# Fitting a nanobody to MoaE

A tryptophan on a strand near the end of the target chain is the landmark of this site, which also presents a phenylalanine, tyrosines and several charged side chains. The target is molybdenum cofactor biosynthesis protein MoaE from the TACK group, and the binder is a 112-residue nanobody. Every structure and effect on binding here is a computed estimate, not a measurement.

Target sequence: MIKPGIYPKNSTDLFKLTNEIQESIKEKDVGAMVTFLGISKENSTISNKKVKSVTIEAYKDEADKIIEKICLELKSKYSLNYISIIHLEGEFLPTEPIVAVIVAAGTRQQAFNALTEAIERYKKEPPIFKKENYTDGSSYWIS

Starting nanobody: EVQLVESGGGLVQAGGSLRLSCVASGINIENDKIAWYRQPPGNERDWVATIAGDKIAYADSVKGRFTVSRDNAKNTLYLQMNSLEPEDTATYYCWDYDNAIWGQGTLVTVSS

Predicted complex (target, then binder):
């Protein structure tokens, strides 16, 4: 099973990978499984410009360590059966997935709480940066 | 022509503080992804911190001790270094990702 962390866009298909991970979880005390996919979109939350693509750049070694730490801490905190965060880097067109978070837990409440905190932390803590490239040829680092 | 010029390095005692500057020309520093790197004597360059947009990220070894800030009016990036340790001894560089250019570096020596 793939480790949580940063991967090049072309090295994996997040739709296929999340399905494979879900199918691999066989623990009989799992009562809920949740998956979040972060998807690139045409609408900017920062400007009224139309997004052509999104560039994601990460410091892989440091980001991998932080993402692994987040997963280990949340697994313990919420008594999860499984958690992973798989974040891609590269250039993404609208509709393309950028990040997946997968959680398996005994109850849906454990799963929702862990997922929410995982999303908040992966957006803030690891050195992952996002640039919006607009159809007018301009670009802007939103984070 | 894009240029980055670091300054503010010097000799400082362990536990002390120092502020480095990276003055940019030929670009608007506000618009670019810019990083601090450091090269300890005899070693490769290590990432220290990066600023882009409203996000700043730090290497684990400097979190809580170093702070990046930007003065857009002066087109200058700063690195405030507190609680310095001998292991922080290095030549410090700024790097502009959008233009792929290094500054010349400024030497920081932390004595015990």
């Amino acid at each position: 099973m793939i480790k949580p962390g940063i991967y090049p866009k072309n090295s994996t298909d997040l739709f296929k990978l999340t399905n494979e991970i879900q199918e691999s979880i066989k623990e009989k005390d799992v009562g809920a499984m949740v998956t979040f996919l972060g998807i690139s979109k045409e609408n900017s939350t920062i400007s009224n410009k139309k997004v052509k693509s999104v560039t994601i750049e990460a410091y892989k070694d440091e980001a991998d360590k932080i993402i692994e730490k987040i997963c280990l801490e949340l697994k313990s905190k919420y008594s999860l059966n499984y958690i992973s965060i798989i974040h891609l880097e590269g250039e993404f067109l609208p509709t393309e997935p950028i990040v997946a978070v997968i959680v398996a837990a005994g109850t849906r409440q454990q799963a929702f709480n862990a997922l929410t905190e995982a999303i908040e932390r992966y957006k803030k803590e690891p050195p992952i940066f996002k640039k919006e490239n607009y159809t007018d040829g301009s670009s802007y680092w939103i984070s | 022509e894009v240029q980055l010029v670091e300054s503010g390095g010097g000799l400082v005692q362990a536990g002390g503080s120092l502020r480095l500057s990276c003055v940019a020309s030929g670009i608007n520093i506000e618009n670019d992804k810019i990083a601090w790197y450091r090269q300890p004597p005899g070693n490769e360059r290590d990432w220290v911190a990066t600023i882009a947009g409203d996000k700043i990220a730090y290497a684990d070894s400097v979190k809580g001790r170093f702070t990046v800030s930007r003065d857009n009016a002066k087109n200058t990036l700063y690195l405030q270094m507190n609680s310095l340790e001998p292991e922080d001894t290095a030549t410090y560089y700024c790097w502009d990702y959008d233009n792929a250019i290094w500054g010349q570096g400024t030497l920081v020596t932390v004595s015990s």

Residues are numbered sequentially along each chain, not by an antibody scheme. Each variant is made from, and compared with, the best design so far, called the working design.

## CDR3 and CDR2 at the aromatic patch

Y to L at position 97: keep or toss, binding-wise?

Prediction: Toss; binding worsens sharply. In CDR3, Y97 rests against the target's Y59 and hydrogen-bonds to it, whereas with leucine the nanobody finds no reliable placement. Leucine may lack the reach and polar tip that this spot favors.

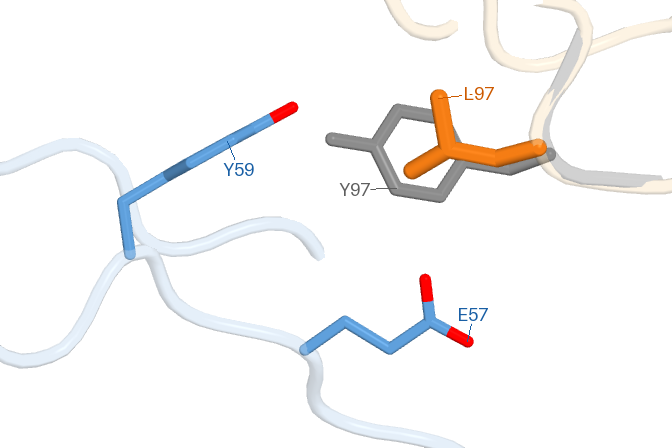
Y to L at position 97, overlaid on the earlier pose, with the old side chain gray, the new one orange and target residues E57 and Y59 blue. These views use one predicted model apiece and draw its polar contacts as dashes; only those that persist from model to model count as bonds in the text.

Do T to P at position 50 and G to I at position 53 make a weaker or a stronger binder?

Prediction: A much weaker one. In CDR2, T50 hydrogen-bonds to the target's Y59 and lies against Y59 and F129, while the binder's G53 grazes target residues W141 and I142. The variant has no dependable bound arrangement. Proline removes a hydroxyl and isoleucine adds bulk where there is no side chain, so either could be responsible.

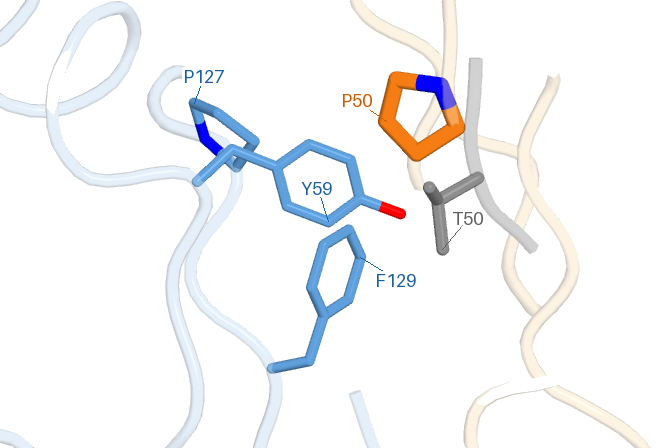
T to P at position 50, with target residues Y59, P127 and F129.

Is the variant with A to S at position 52 and D to I at position 54 worth pursuing?

Prediction: No, it binds far worse. The binder's A52 sits against the target's F129 and W141, while D54, also in CDR2, only brushes target residues I142 and S143. No convincing complex forms after the change. A hydroxyl may suit the two rings less than a plain methyl does, but the substitutions cannot be judged separately.

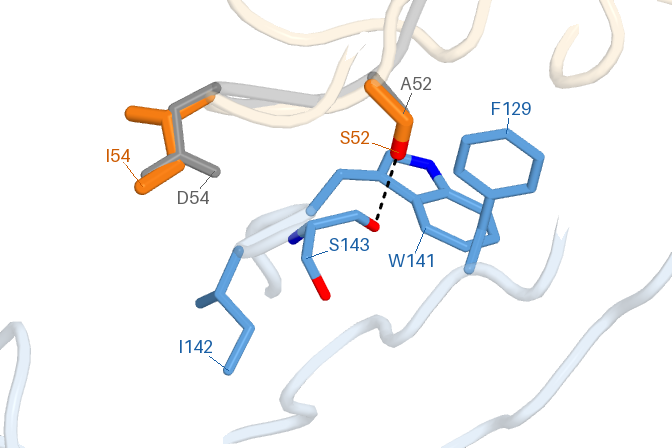
A to S at position 52 and D to I at position 54, with target residues F129, W141, I142 and S143.

## The end of CDR2

A to P at position 59: keep or toss?

Prediction: Keep; binding improves. Alanine and proline both make only glancing contact with the target's E62, and the binder's Y97 stops resting on the target's Y59, so the contacts do not explain the gain. Proline might steady the local backbone. P59 enters the working design.

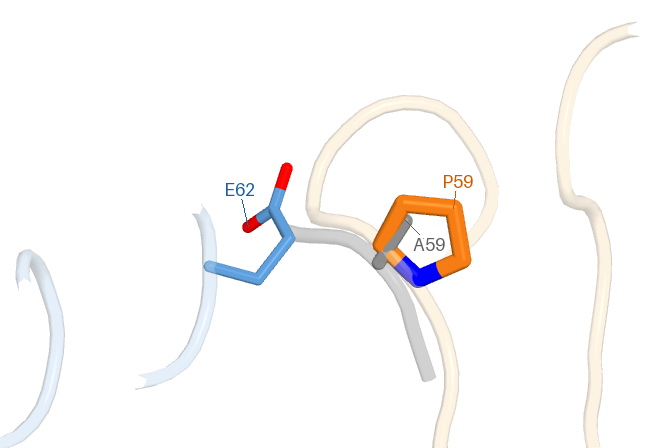
A to P at binder position 59, with target residue E62.

## CDR1 and CDR2 along the target's strands

Might you tell me whether D to T at position 32 weakens or strengthens binding?

Prediction: Neither; it is about equivalent, and D32 stays. Either side chain at this CDR1 position just skims the target's W141. The binder's N31 and K55 gain contact with target residues Y140 and I128, respectively, while framework residue W47 loses a hydrogen bond that it makes to the target's Y59 in the working design.

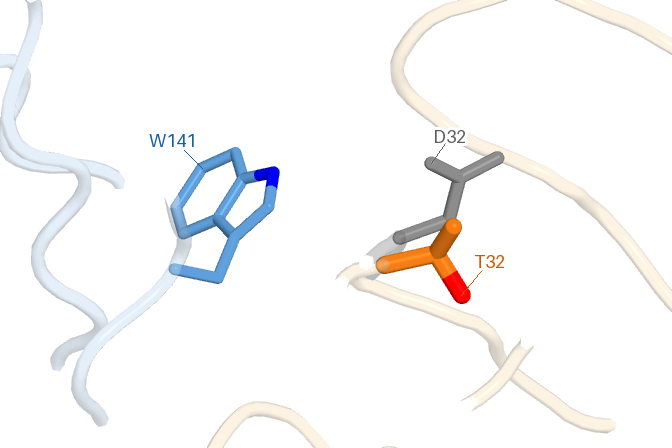
D to T at position 32, with target residue W141.

Is K to P at position 33 worth pursuing for binding?

Prediction: No, it binds much worse. K33 in CDR1 forms a salt bridge with the target's E57 and lies across F129 and W141. With proline, no trustworthy placement emerges. Its short ring probably cannot cover those aromatics, and it may also distort the backbone.

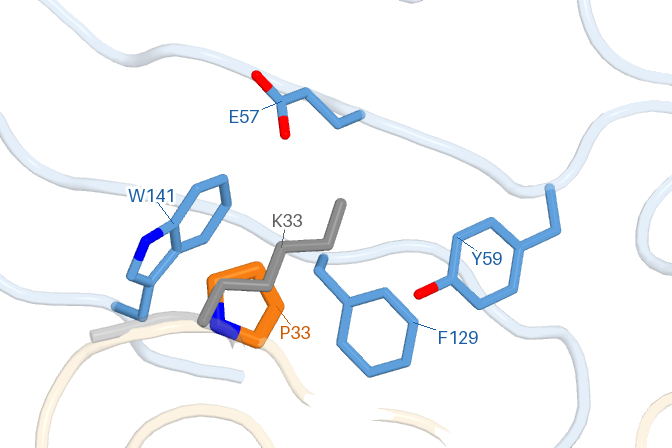
K to P at position 33, with target residues E57, Y59, F129 and W141.

D to E at position 54: keep or toss?

Prediction: Either; binding is essentially unaffected, so D54 remains. Aspartate lightly touches the target's I142 and S143, and glutamate makes no lasting contact, suggesting a peripheral position. The hydrogen bond from the binder's W47 to the target's Y59 drops out at no evident cost.

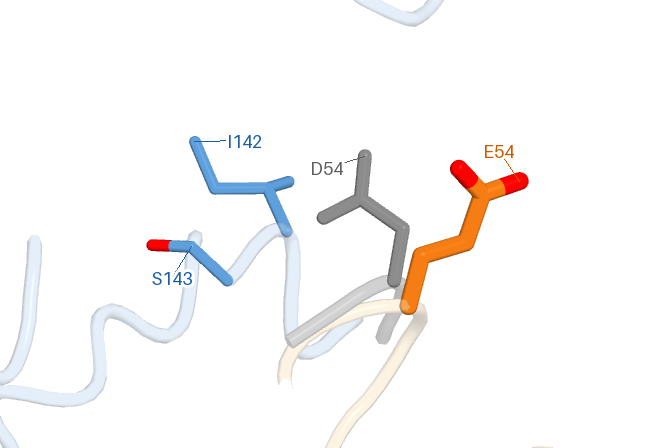
D to E at position 54, with target residues I142 and S143.

Does T to H at position 50 leave the binder weaker or stronger?

Prediction: Far weaker. Threonine fits against the target's Y59 and F129 and hydrogen-bonds to Y59, but histidine leaves the nanobody without a credible docking position. Histidine can form hydrogen bonds too, so the likely trouble is the size and shape of its ring.

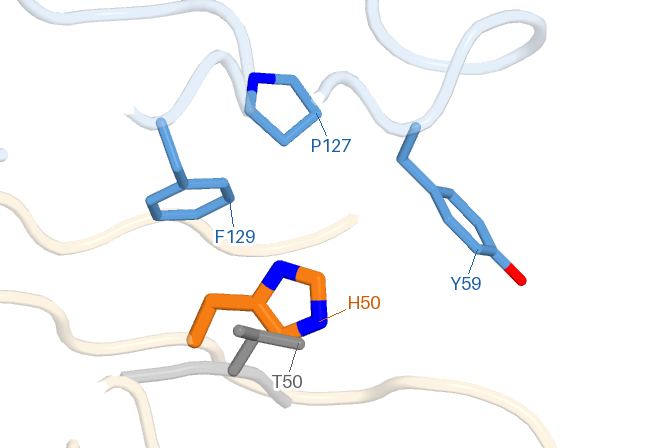
T to H at position 50, with target residues Y59, P127 and F129.

Is it worth pursuing N to K at position 31 together with A to T at position 57?

Prediction: No, the pair binds far worse. In CDR1, N31 grazes the target's W141, whereas lysine leans on Y140. In CDR2, threonine meets the target's P127 and F129 just as alanine does. The binder also loses W47's hydrogen bond to target Y59 and D98's salt bridge to target K131. Crowding by threonine could shift the interface, but neither substitution is tested alone.

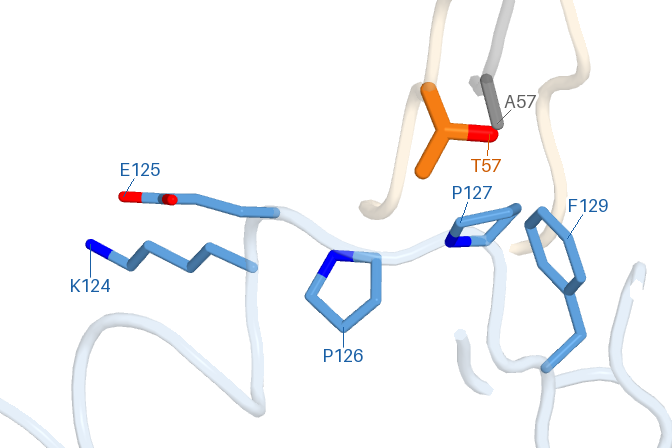
A to T at binder position 57, with target residues K124, E125, P126, P127 and F129.

K to L at position 33: keep or toss, binding-wise?

Prediction: Keep; binding improves, and L33 joins the working design. Leucine gives up the salt bridge to the target's E57 but still covers F129 and W141. The binder's Y97 now hydrogen-bonds to E57 and lies against both E57 and W141, while it and the binder's W47 lose their hydrogen bonds to target Y59. Position 33 seems to need hydrocarbon that reaches the rings more than it needs a charge.

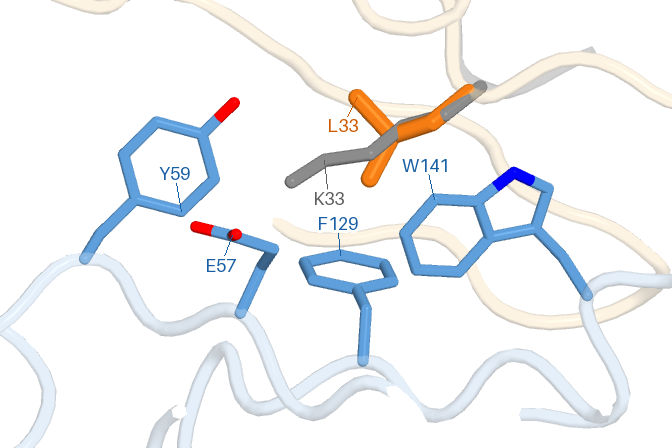
K to L at position 33, with target residues E57, Y59, F129 and W141.

## CDR1 beside the tryptophan

Can you tell me whether D to N at position 32 gives a weaker or a stronger binder?

Prediction: Just an equivalent one, so the working design is unchanged. Acid and amide alike scarcely reach the target's W141, and the charge here appears to matter little.

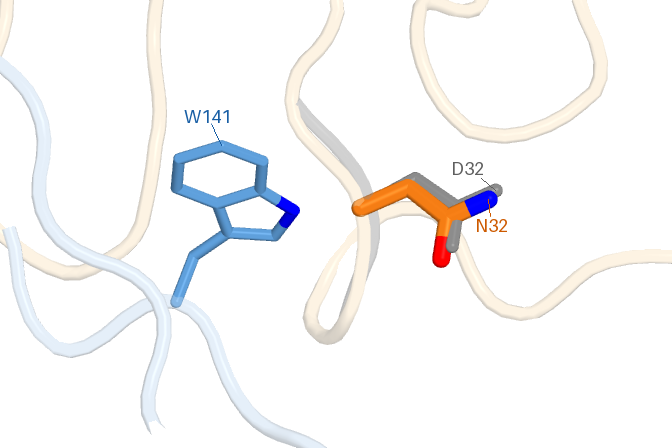
D to N at position 32, with target residue W141.

Is the variant with N to Y at position 31 and D to N at position 32 worth pursuing?

Prediction: Yes, it binds better, and both substitutions carry forward. In the working design, N31 already rests on the target's Y140. Tyrosine keeps that contact and adds a backbone-to-backbone hydrogen bond with the target's W141, while position 32 stays marginal. The binder's G53 gains its own backbone bond to W141, and its W47 recovers the bond to target Y59.

Because N32 alone changes little, Y31 probably supplies the gain. Its ring may settle against Y140 in a way that lines up the two backbones.

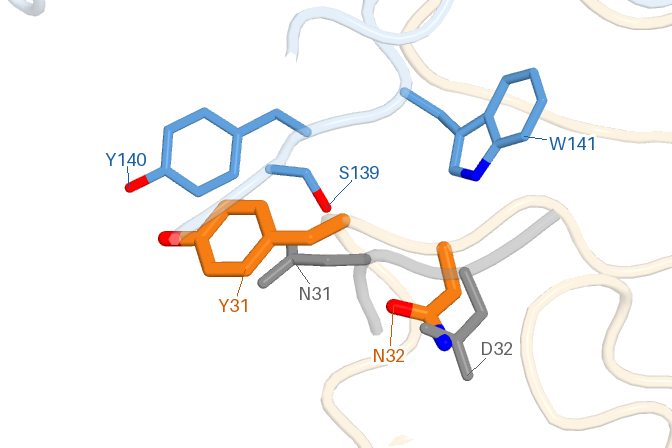
N to Y at position 31 and D to N at position 32, with target residues S139, Y140 and W141.

## Around the target's E57 and Y59

Y to R at position 97 with D to A at position 98: keep or toss?

Prediction: Either; binding is about the same, and the working design retains Y97 and D98. Arginine replaces tyrosine's hydrogen bond to the target's E57 with a salt bridge and still lies on W141. Alanine forfeits aspartate's salt bridge to the target's K131, along with its hydrogen bond and packing with W141. The binder's A52 also slips off W141. A gain at 97 may offset a loss at 98.

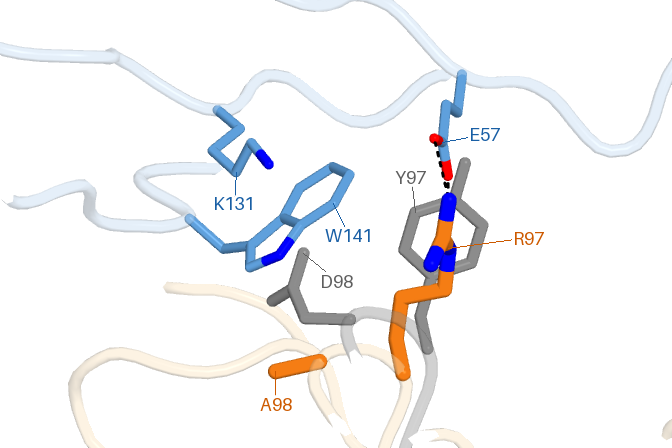
Y to R at position 97 and D to A at position 98, with target residues E57, K131 and W141.

Would T to W at position 50 make binding weaker or stronger?

Prediction: Weaker. Tryptophan still touches the target's Y59 and F129 but lacks threonine's hydrogen bond. The binder also loses the bonds from W47 to target Y59 and from G53 to target W141, plus A57's contact with F129. Its A52, K55 and D60 find new target partners in S143, K124 and K69, respectively, suggesting that the large ring pushes the nanobody into a poorer fit.

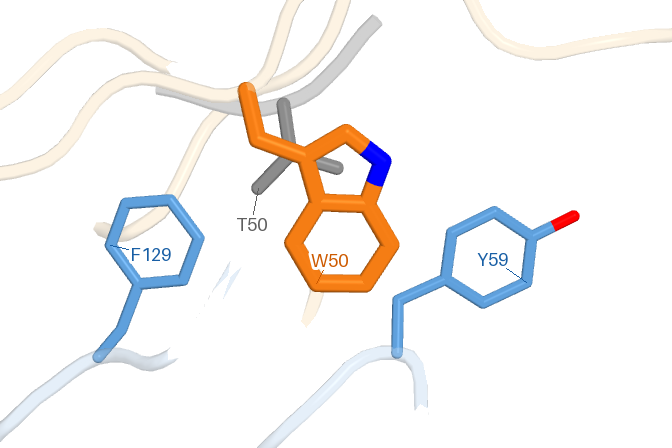
T to W at position 50, with target residues Y59 and F129.

Are L to I at position 33 and Y to Q at position 97 worth pursuing together?

Prediction: No, binding is far worse. Isoleucine keeps leucine's contacts with the target's F129 and W141. Glutamine keeps the hydrogen bond to the target's E57 but no longer presses against E57 or W141. Losing tyrosine's broad face is a plausible cause, although isoleucine's different branching could contribute.

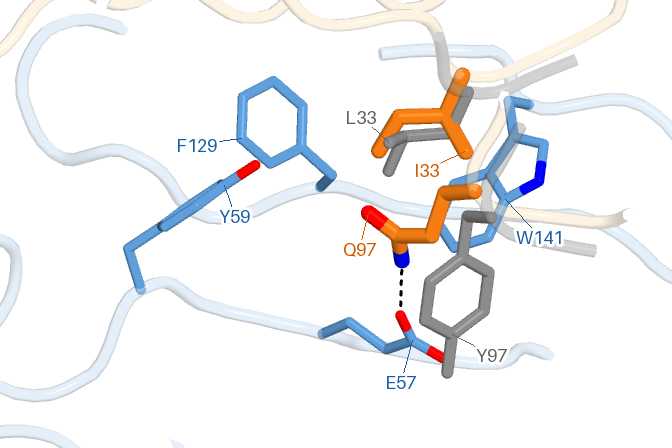
L to I at position 33 and Y to Q at position 97, with target residues E57, Y59, F129 and W141.

D to E at position 54 with Y to D at position 97: keep or toss?

Prediction: Toss; binding worsens. Position 54 only brushes the target's I142 either way. Aspartate at 97 gives up tyrosine's contacts and sets a negative charge near the target's E57. The binder's D98 stops packing against target W141, though its D60 gains a backbone hydrogen bond to target E62. Since E54 alone is neutral in an earlier working design, repulsion and lost packing at 97 are the likelier causes.

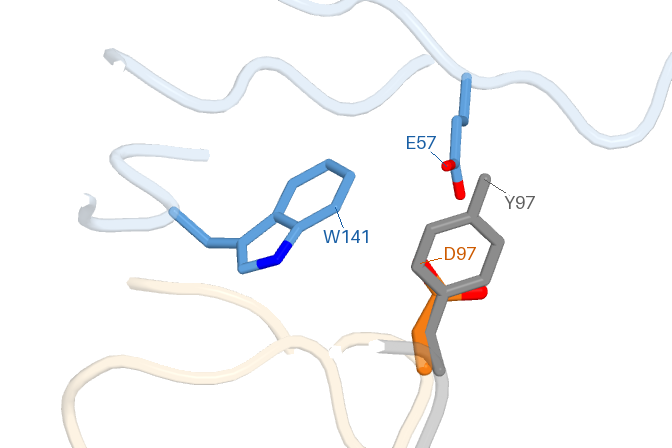
Y to D at position 97, with target residues E57 and W141.

Is the nanobody a weaker or a stronger binder with T to M at position 50?

Prediction: A weaker one. Methionine preserves contact with the target's Y59 and F129 but not the hydrogen bond to Y59. As with tryptophan, the binder's W47 and G53 lose their hydrogen bonds, and here its A52 also leaves target W141. Even a flexible side chain appears too large for this space.

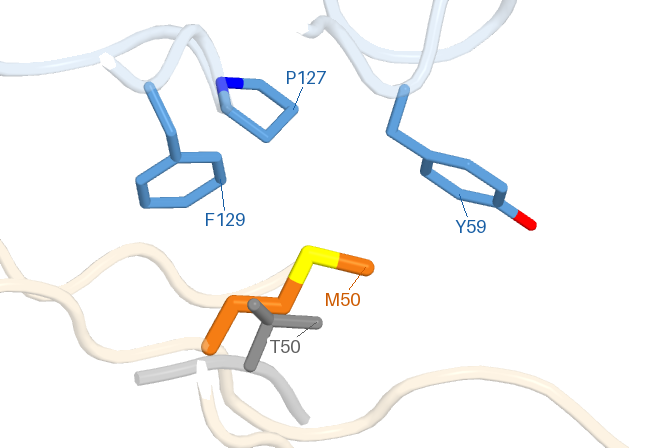
T to M at position 50, with target residues Y59, P127 and F129.

## The whole interface

The best design overall carries N to Y at position 31, D to N at position 32, K to L at position 33 and A to P at position 59. It is predicted to bind far better than the starting nanobody, and its interface is modelled with confidence.

Final nanobody: EVQLVESGGGLVQAGGSLRLSCVASGINIEYNLIAWYRQPPGNERDWVATIAGDKIAYPDSVKGRFTVSRDNAKNTLYLQMNSLEPEDTATYYCWDYDNAIWGQGTLVTVSS

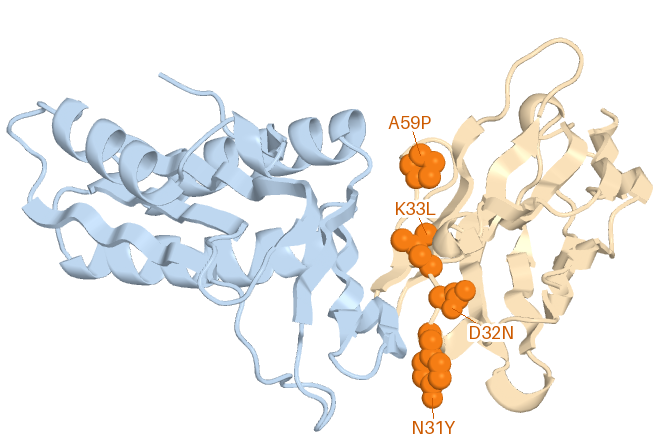
The final complex, with the target pale blue, the binder pale orange and the side chains that differ from the start as orange spheres.

The predictions favor nonpolar cover for the target's F129 and W141, supplied by leucine at binder position 33 and small alanines at 52 and 57. Beside the target's Y59 they favor a compact, hydrogen-bonding threonine at 50, accompanied by framework W47. Tyrosine at 31 suits the target's Y140, with the binder's backbone at 31 and 53 bonding to that of W141.

Position 97 fares best with a long side chain that both bonds to the target's E57 and covers W141, as tyrosine does and as arginine does when paired with alanine at 98. The binder's D98 pairs with the target's K131, and its K55 bonds to the target backbone at K123, P126 and I128, though neither is tested alone. Proline is favored at binder position 59 for reasons the contacts leave open, while 32 and 54 tolerate modest polar substitutions.

The predictions argue against bulk at 50, proline at 33 and leucine at 97. Less certainly, because they come with other substitutions, they also argue against proline at 50 and a shorter polar or acidic side chain at 97.